# Substitution trials on a minibinder against a bacterial dUTP diphosphatase

The target is a bacterial dUTP diphosphatase, an enzyme that hydrolyses dUTP, and the binder is a 76-residue miniprotein.

Target sequence: MPKYHHPGDVGMDMYAMETVTILPMGHHRFWHGFALEFPEGYGAIVMDKGSISKAGLHTMGGVFDAGFRGEYNTHLVNLSDKSYTFEEGDKVSQLVIMPVVVGELEETDKLSESARGEGGFGSTGKK

Starting design: SRWDRDYTPEQEKAAEKRIRKLRRLKRRAARELPPPDPANVMRVVILLLRTEIETELDIKDPASLRVLQEMIDAAR

Predicted starting complex, target first:
């Protein structure tokens, strides 16, 4: 039975559309042939797949905001000491579309206190 | 990138097959999925062999997201 990896898992496989060998410390940008438009309040994140990261490859960048209209792509670097070959049709990454909160930055001279505090000590209550 | 790629005759035949599959997926989605909530519309554009295939899916609907995956699979 197929399973989601986490609640709301919508990881979408993305593929090499060409055969390429990435040398040690080399990198390659895989173009995926599609573009998206989606509402503000979402982001699309390119994430590693476990087998790729086990081989010593890693994504570079990969955050696509709602305003991005270009071709979706995966940039990988080979951090291992061995060449790695992707064949056309191989999975290279996954894309996760998720809700994101766009915060408004405020300057402050301190953060609010918490029960854990900085040293585990809080002045409580009553003073 | 695939946007600017030259195609051999063999690659053109393969791209035509992918385009037909993508069109079938789009028609099936239009038939079987509820219309997207206007607040959740995700537009997907796939370009193969100078053909654009555009569809609208609901970004919050799991079945629509599965269709997106199927379209990406079909386009590879």
């Amino acid at each position: 039975m197929p399973k989601y990896h986490h609640p709301g898992d919508v990881g979408m496989d993305m593929y090499a559309m060409e055969t390429v060998t990435i040398l040690p410390m080399g990198h390659h940008r895989f173009w995926h042939g599609f573009a998206l438009e989606f509402p503000e309040g979402y982001g699309a994140i390119v994430m590693d797949k476990g087998s790729i990261s086990k081989a010593g490859l890693h994504t570079m960048g990969g955050v696509f905001d709602a305003g991005f209209r270009g071709e979706y792509n995966t940039h990988l670097v080979n951090l291992s000491d061995k060449s790695y070959t992707f064949e056309e049709g191989d999975k290279v990454s996954q894309l996760v579309i998720m809700p994101v909160v766009v915060g408004e930055l405020e300057e402050t001279d301190k953060l609010s206190e918490s029960a854990r505090g900085e040293g585990g000590f809080g002045s409580t209550g009553k003073k | 990138s695939r946007w600017d790629r030259d195609y051999t005759p063999e690659q053109e035949k393969a791209a035509e097959k992918r385009i037909r599959k993508l069109r079938r997926l789009k028609r099936r989605a239009a038939r079987e999925l509820p219309p997207p909530d206007p607040a959740n519309v995700m537009r997907v554009v796939i370009l193969l062999l100078r053909t654009e295939i555009e569809t609208e899916l609901d970004i919050k609907d799991p079945a629509s997201l599965r269709v997106l995956q199927e379209m990406i699979d079909a386009a590879r």

All structures here are modelled, and every change in affinity is a computed judgement of the interface rather than a measurement.

The binder's first strand pairs with a target strand: R43, V45 and L47 form backbone hydrogen bonds to target E37, A35 and G33, respectively. Binder helix 2 lies across target M12, D13, Y15 and F34. The binder's I59 loop rests near target P39 and Y42, and its N-terminus reaches target M17, W31 and E71.

Substitutions are always in the binder, and target residues are labelled as such. Each trial is compared with the reference, the best design so far, which is initially the starting design.

## Trial 1: V41A, A75R

V41, on strand 1, grazes target E37, F38 and P39, while A75, on helix 2, brushes target M17. Predicted affinity falls sharply, and the variant has no reliable pose. Such light contacts do not explain the loss, and either substitution could be responsible.

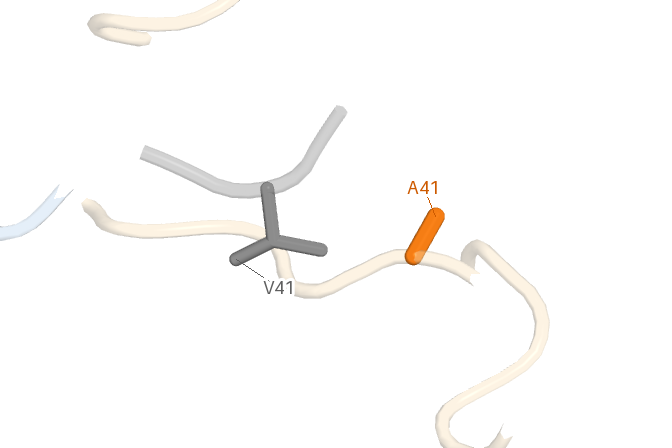
V41A, with no target residue near enough to draw; close-ups show the old side chain in gray, the new in orange and target residues in blue. Only one of the repeated predictions is pictured each time, with dashes for its possible hydrogen bonds; only those that persist from model to model count as bonds in the text.

## Trial 2: A39L, N40M, M42K

Loop residues A39 and N40 lightly touch target P39, and M42, on strand 1, rests against target F38. The result is a large decrease in predicted affinity, with no dependable placement. Lysine may suit this hydrophobic contact poorly, though the bulkier loop could also interfere.

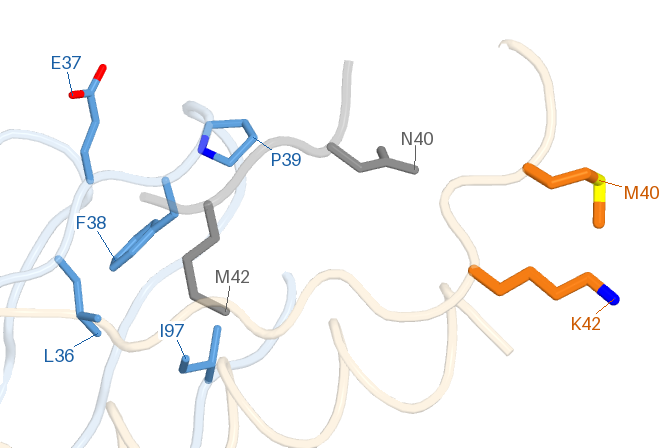
M42K and N40M near target E37, F38 and P39.

## Trial 3: I59L, L68E

I59 nestles among target F38, P39, Y42 and I97, and L68, on helix 2, leans on target M12. Predicted affinity falls steeply, and the binding mode becomes uncertain. A carboxylate against methionine is a plausible cost, but leucine's different branching may matter too.

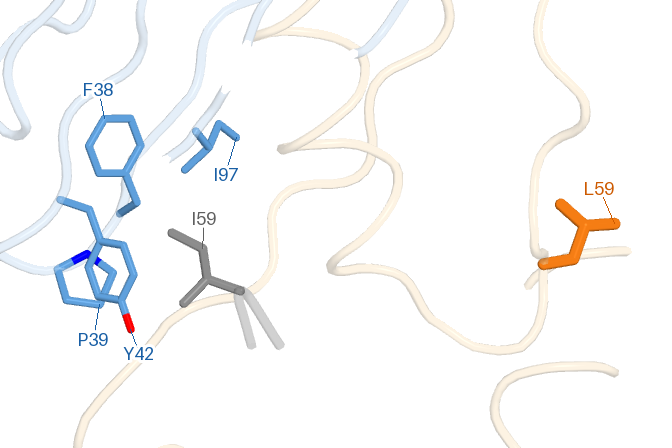
I59L with target F38, P39, Y42 and I97.

## Trial 4: R18W, K60M

R18, on helix 1, just reaches target E88, and loop residue K60 lies against target Y42. Predicted affinity decreases. M60 keeps the tyrosine contact, while W18 makes no lasting contact. Elsewhere, M42 gains target L36 and R43 stops packing against target E37. That loosening, or the removal of positive charge, may account for the decrease.

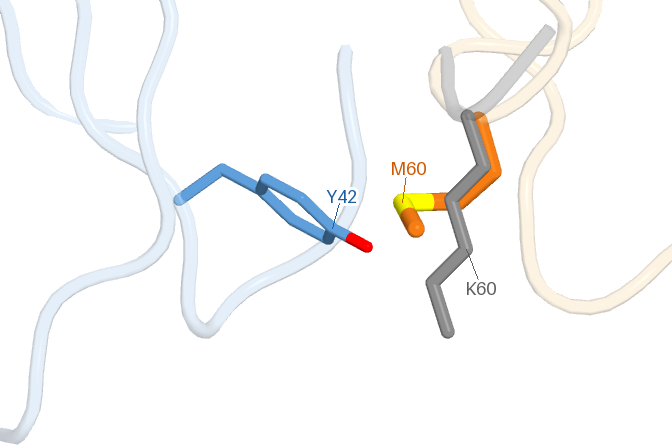
K60M beside target Y42.

## Trial 5: R2L, V44T, L68W

R2, in the N-terminal loop, contacts target M17. V44, on strand 1, meets target L36, and L68 meets target M12. Predicted affinity falls a long way, leaving no trustworthy pose. Threonine brings a hydroxyl to a nonpolar contact and tryptophan may crowd the helix, but the effects cannot be separated.

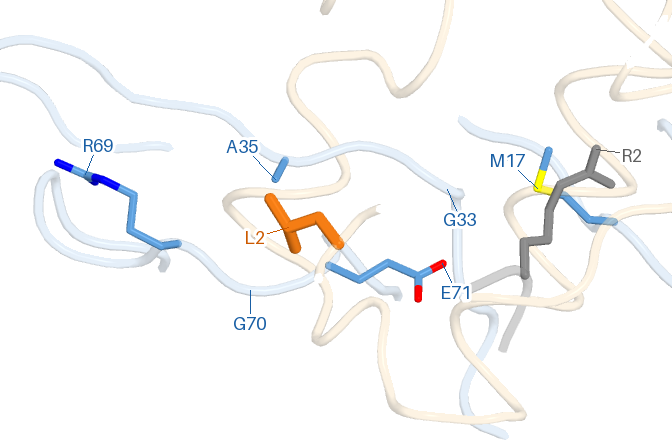
R2L near target M17, A35, R69 and E71.

## Trial 6: R43S, V45N, A75V

Besides pairing backbones with target E37, R43 packs against it and forms a salt bridge. V45 pairs with target A35, and A75 skims target M17. Predicted affinity decreases greatly, and no clear pose emerges. Serine cannot form the salt bridge, and asparagine favors strands less than valine does, so the pairing may suffer on both fronts.

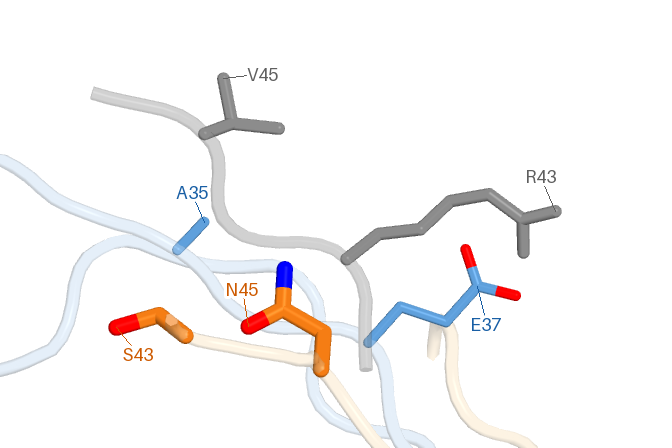
V45N and R43S opposite target A35 and E37.

## Trial 7: R43S, L47V, I72L

R43 holds target E37, L47 hydrogen-bonds to the backbone of target G33, and I72, on helix 2, sits among target M12, Y15 and F34. A steep fall in predicted affinity follows, without a settled pose. Losing the salt bridge is again a candidate cause, as is reshaping either hydrophobic side chain.

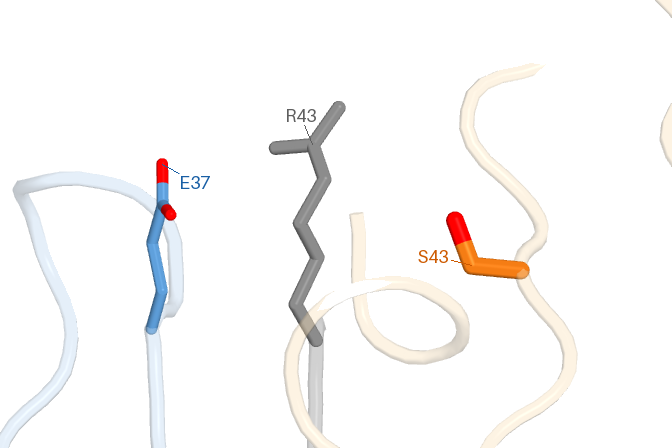
R43S opposite target E37.

## Trial 8: V44H, K60T, R66F

V44 contacts target L36 and K60 contacts target Y42, whereas R66, on helix 2, has no regular partner. Predicted affinity falls heavily, and the binder cannot be placed with confidence. Both replacements tried for V44 are more polar, which may suit the target's leucine poorly, but neither is tested alone.

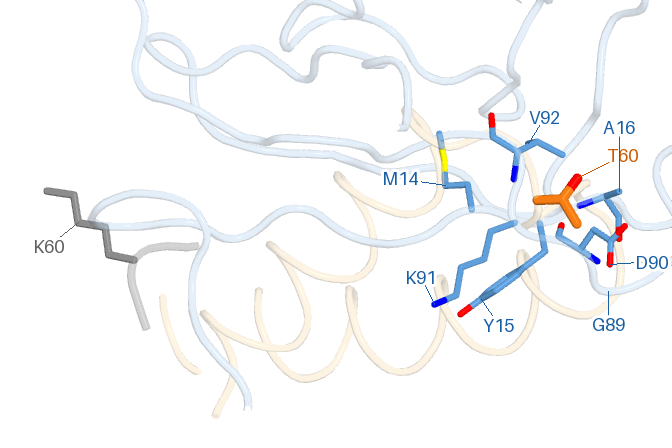
K60T, overlaid on the earlier design's pose, with target M14, Y15, D90 and K91 among the residues drawn.

## Trial 9: R43L, R66K, I72V

R43 bridges to target E37, R66 makes no sustained contact, and I72 fills the space by target M12, Y15 and F34. Predicted affinity decreases sharply, with no reliable complex. Leucine offers packing without charge, and valine is a carbon short of isoleucine, so both the strand and the helix may lose grip.

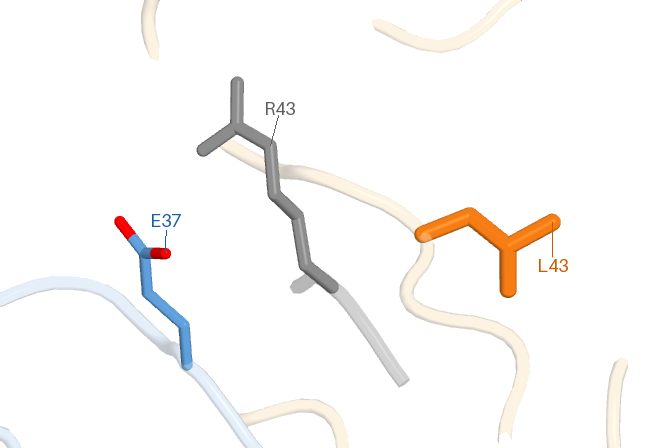
R43L opposite target E37.

## Trial 10: W3Y, M42I, S64V

W3, in the N-terminal loop, lies against target G33, F34 and E71 and hydrogen-bonds to that glutamate. M42 contacts target F38, and S64, on helix 2, has no steady partner. Predicted affinity rises, and this variant becomes the reference.

I42 keeps target F38, while neither Y3 nor V64 holds a target contact. Elsewhere, V44 gains target F34 and L65 gains target M12, while I59 releases target F38 and I97. The β-branched isoleucine may stiffen the pairing strand, although no single substitution can be credited. The tryptophan's contacts appear dispensable in this combination.

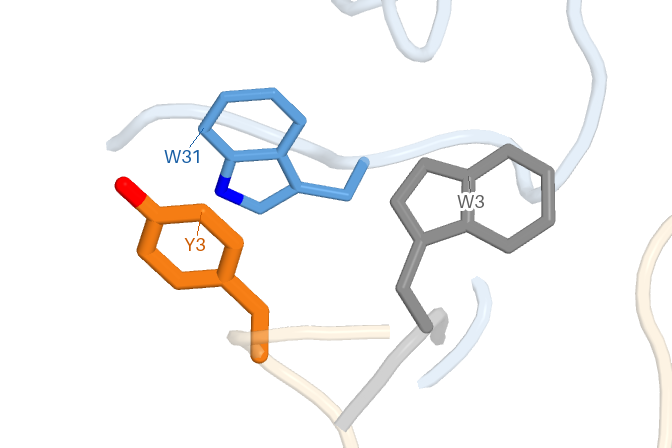
W3Y near target W31.

## Trial 11: R18H, R43K

R18 has no consistent target contact in the new reference, and R43 still pairs and bridges with target E37. Predicted affinity falls far below the reference, and the pose is unresolved. Lysine keeps the charge, so arginine's reach and flat guanidinium group may matter as well. An indirect effect of R18H cannot be excluded.

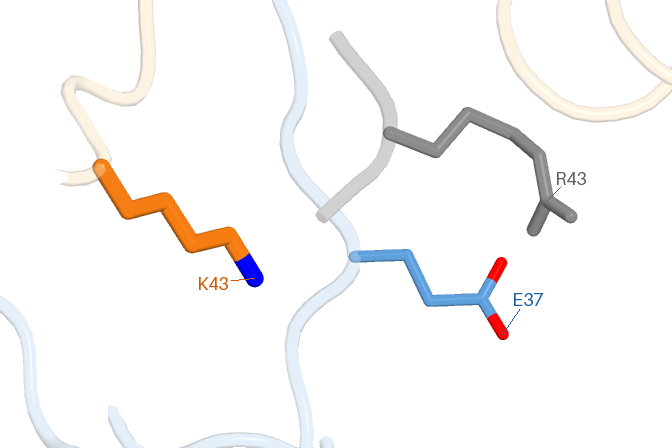
R43K opposite target E37.

## Trial 12: S1G, Q69N

S1 hydrogen-bonds to target E71. Q69, on helix 2, packs against target M12 and D13 and hydrogen-bonds to the aspartate's backbone. There is a large decrease in predicted affinity and no credible pose. Asparagine's shorter amide may not reach that backbone, while glycine removes the N-terminal hydroxyl.

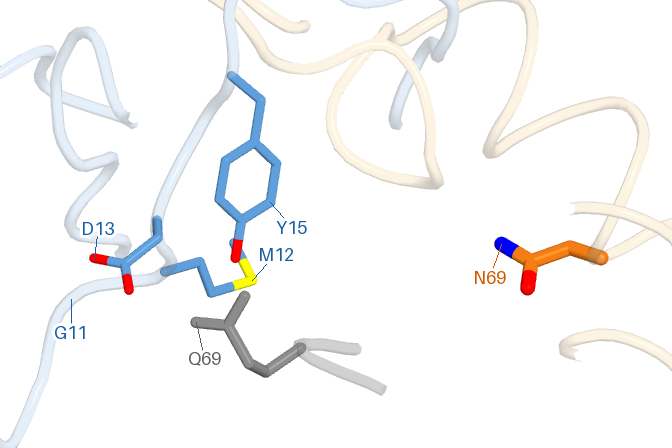
Q69N with target G11, M12, D13 and Y15.

## Trial 13: R5L, V41E, A75L

Loop residue R5 has no stable target contact, V41 grazes target E37, F38 and P39, and A75 brushes target M17. Predicted affinity falls steeply, and the placement is unreliable. E41 could be repelled by target E37. However, alanine here also accompanies a large loss, so valine's shape or strand preference may be the common factor.

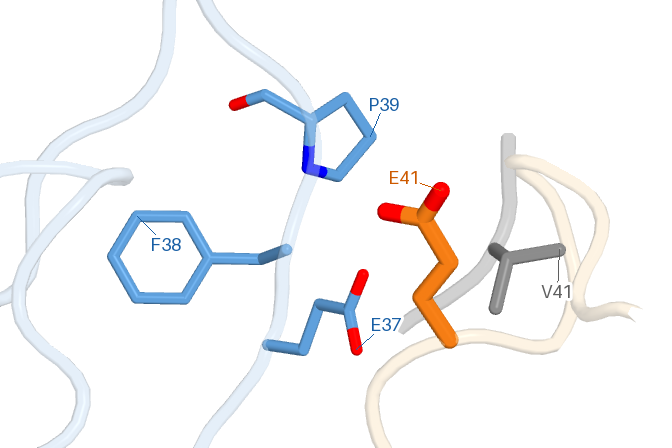
V41E beside target E37, F38 and P39.

## Trial 14: I42M, I72L

I42 rests on target F38, and I72 contacts target M12, Y15 and F34. Predicted affinity decreases greatly, and no firm pose remains. Methionine at position 42 is compatible with the starting pose, so suspicion falls more on I72L, also present in trial 7. This pocket may need isoleucine's shape, though the reversion could contribute.

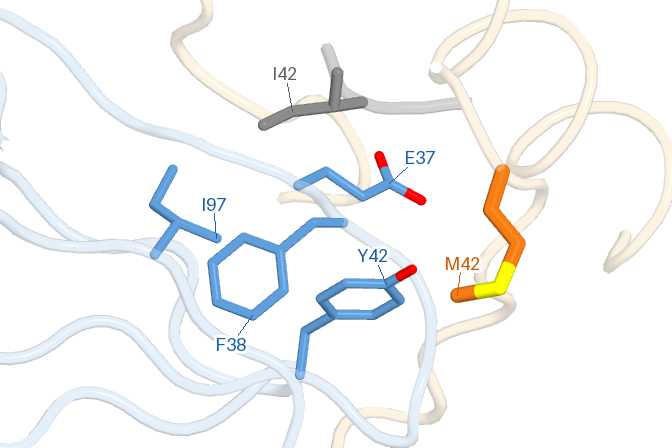
I42M with target E37, F38, Y42 and I97.

## Trial 15: L49G, A75R

Loop residue L49 has no persistent target contact, and A75 only skims target M17. Predicted affinity increases, and both substitutions pass into the reference.

R75 now packs against target M17, probably through its long aliphatic stem. G49 makes no steady contact, but nearby L47 gains packing on target F34 and E71, perhaps because glycine lets the strand's end settle closer. A75R also appears in trial 1, which points toward V41A as the cause of that loss, although the backgrounds differ.

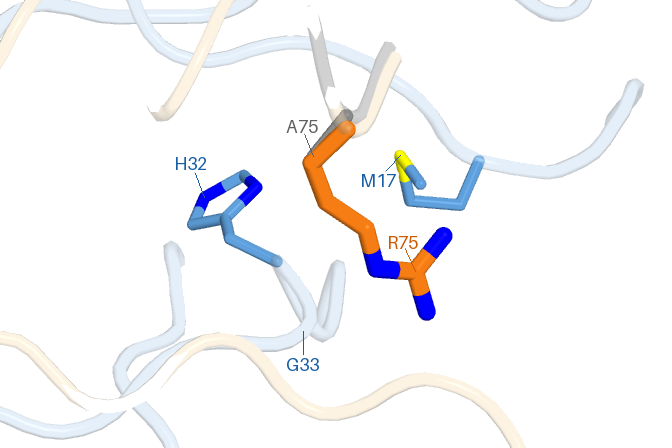
A75R with target M17, H32 and G33.

## Trial 16: E10A, T55V

Neither E10, on helix 1, nor T55, on strand 2, has a regular target contact. Predicted affinity falls. The new side chains have none either, so the contacts do not explain the result.

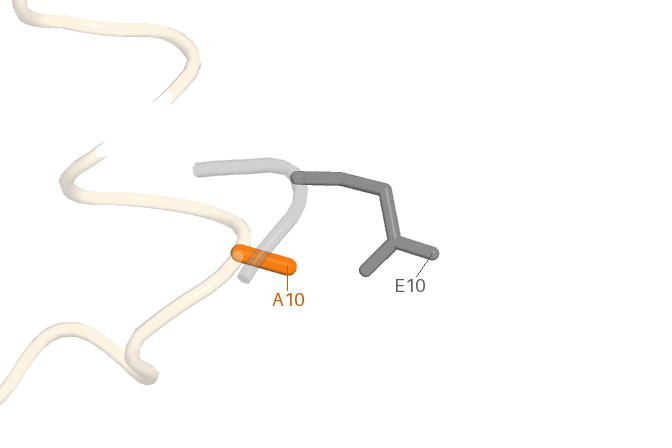
E10A, with no target residue close enough to draw.

## Trial 17: R2Q, I42V, R43I

R2 now lightly touches target A35 and R69, I42 contacts target F38, and R43 engages target E37. Predicted affinity decreases sharply, with no convincing pose. Isoleucine suits a strand but cannot form the salt bridge, and the smaller V42 may cover the phenylalanine less well.

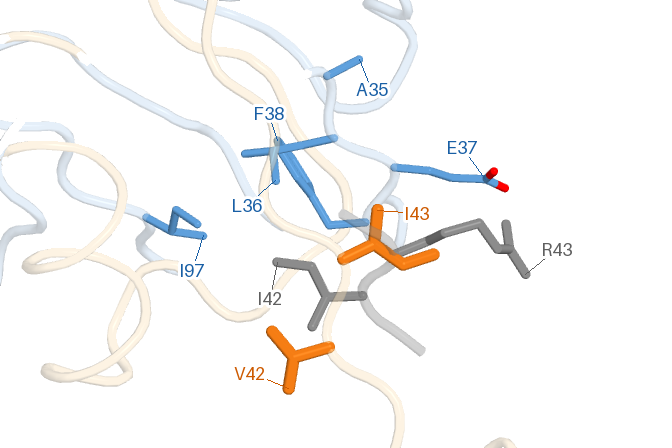
R43I and I42V with target L36, E37, F38 and I97.

## The final design

The best design comes from trial 15 and carries W3Y, M42I, L49G, S64V and A75R. Its predicted affinity is far higher than that of the starting design, and its interface is confidently modelled.

Final design: SRYDRDYTPEQEKAAEKRIRKLRRLKRRAARELPPPDPANVIRVVILLGRTEIETELDIKDPAVLRVLQEMIDARR

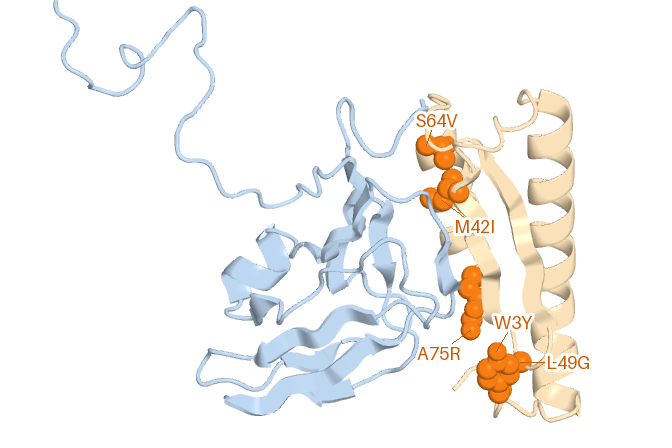
The final complex, with the target in pale blue, the binder in pale orange and side chains that differ from the start as orange spheres.

## What this target wants from a binder

The predictions favor a binder strand paired with target G33, A35 and E37. Along it, they favor hydrophobic side chains: I42 against target F38, V44 against target L36, and L47 against target F34. Arginine is preferred at position 43, opposite target E37. Every variant replacing it, even with lysine, has much lower predicted affinity.

On helix 2, the favored arrangement has L65, L68 and I72 covering target M12, with I72 also reaching target Y15 and F34. Polar side chains border this patch: Q69 hydrogen-bonds to the backbone of target D13, and both Q69 and D73 hydrogen-bond to target Y15. R75 lies on target M17, and R76 reaches target Y15 and G89. In the binder's loops, I59 covers target P39 and Y42, and R5 forms a salt bridge with target E71.

The predictions argue against charged or polar residues at the hydrophobic contacts, shortening Q69, reshaping I72 and replacing V41. Positions 3, 49 and 64 accept change. Because every trial combines substitutions, each of these preferences remains an inference.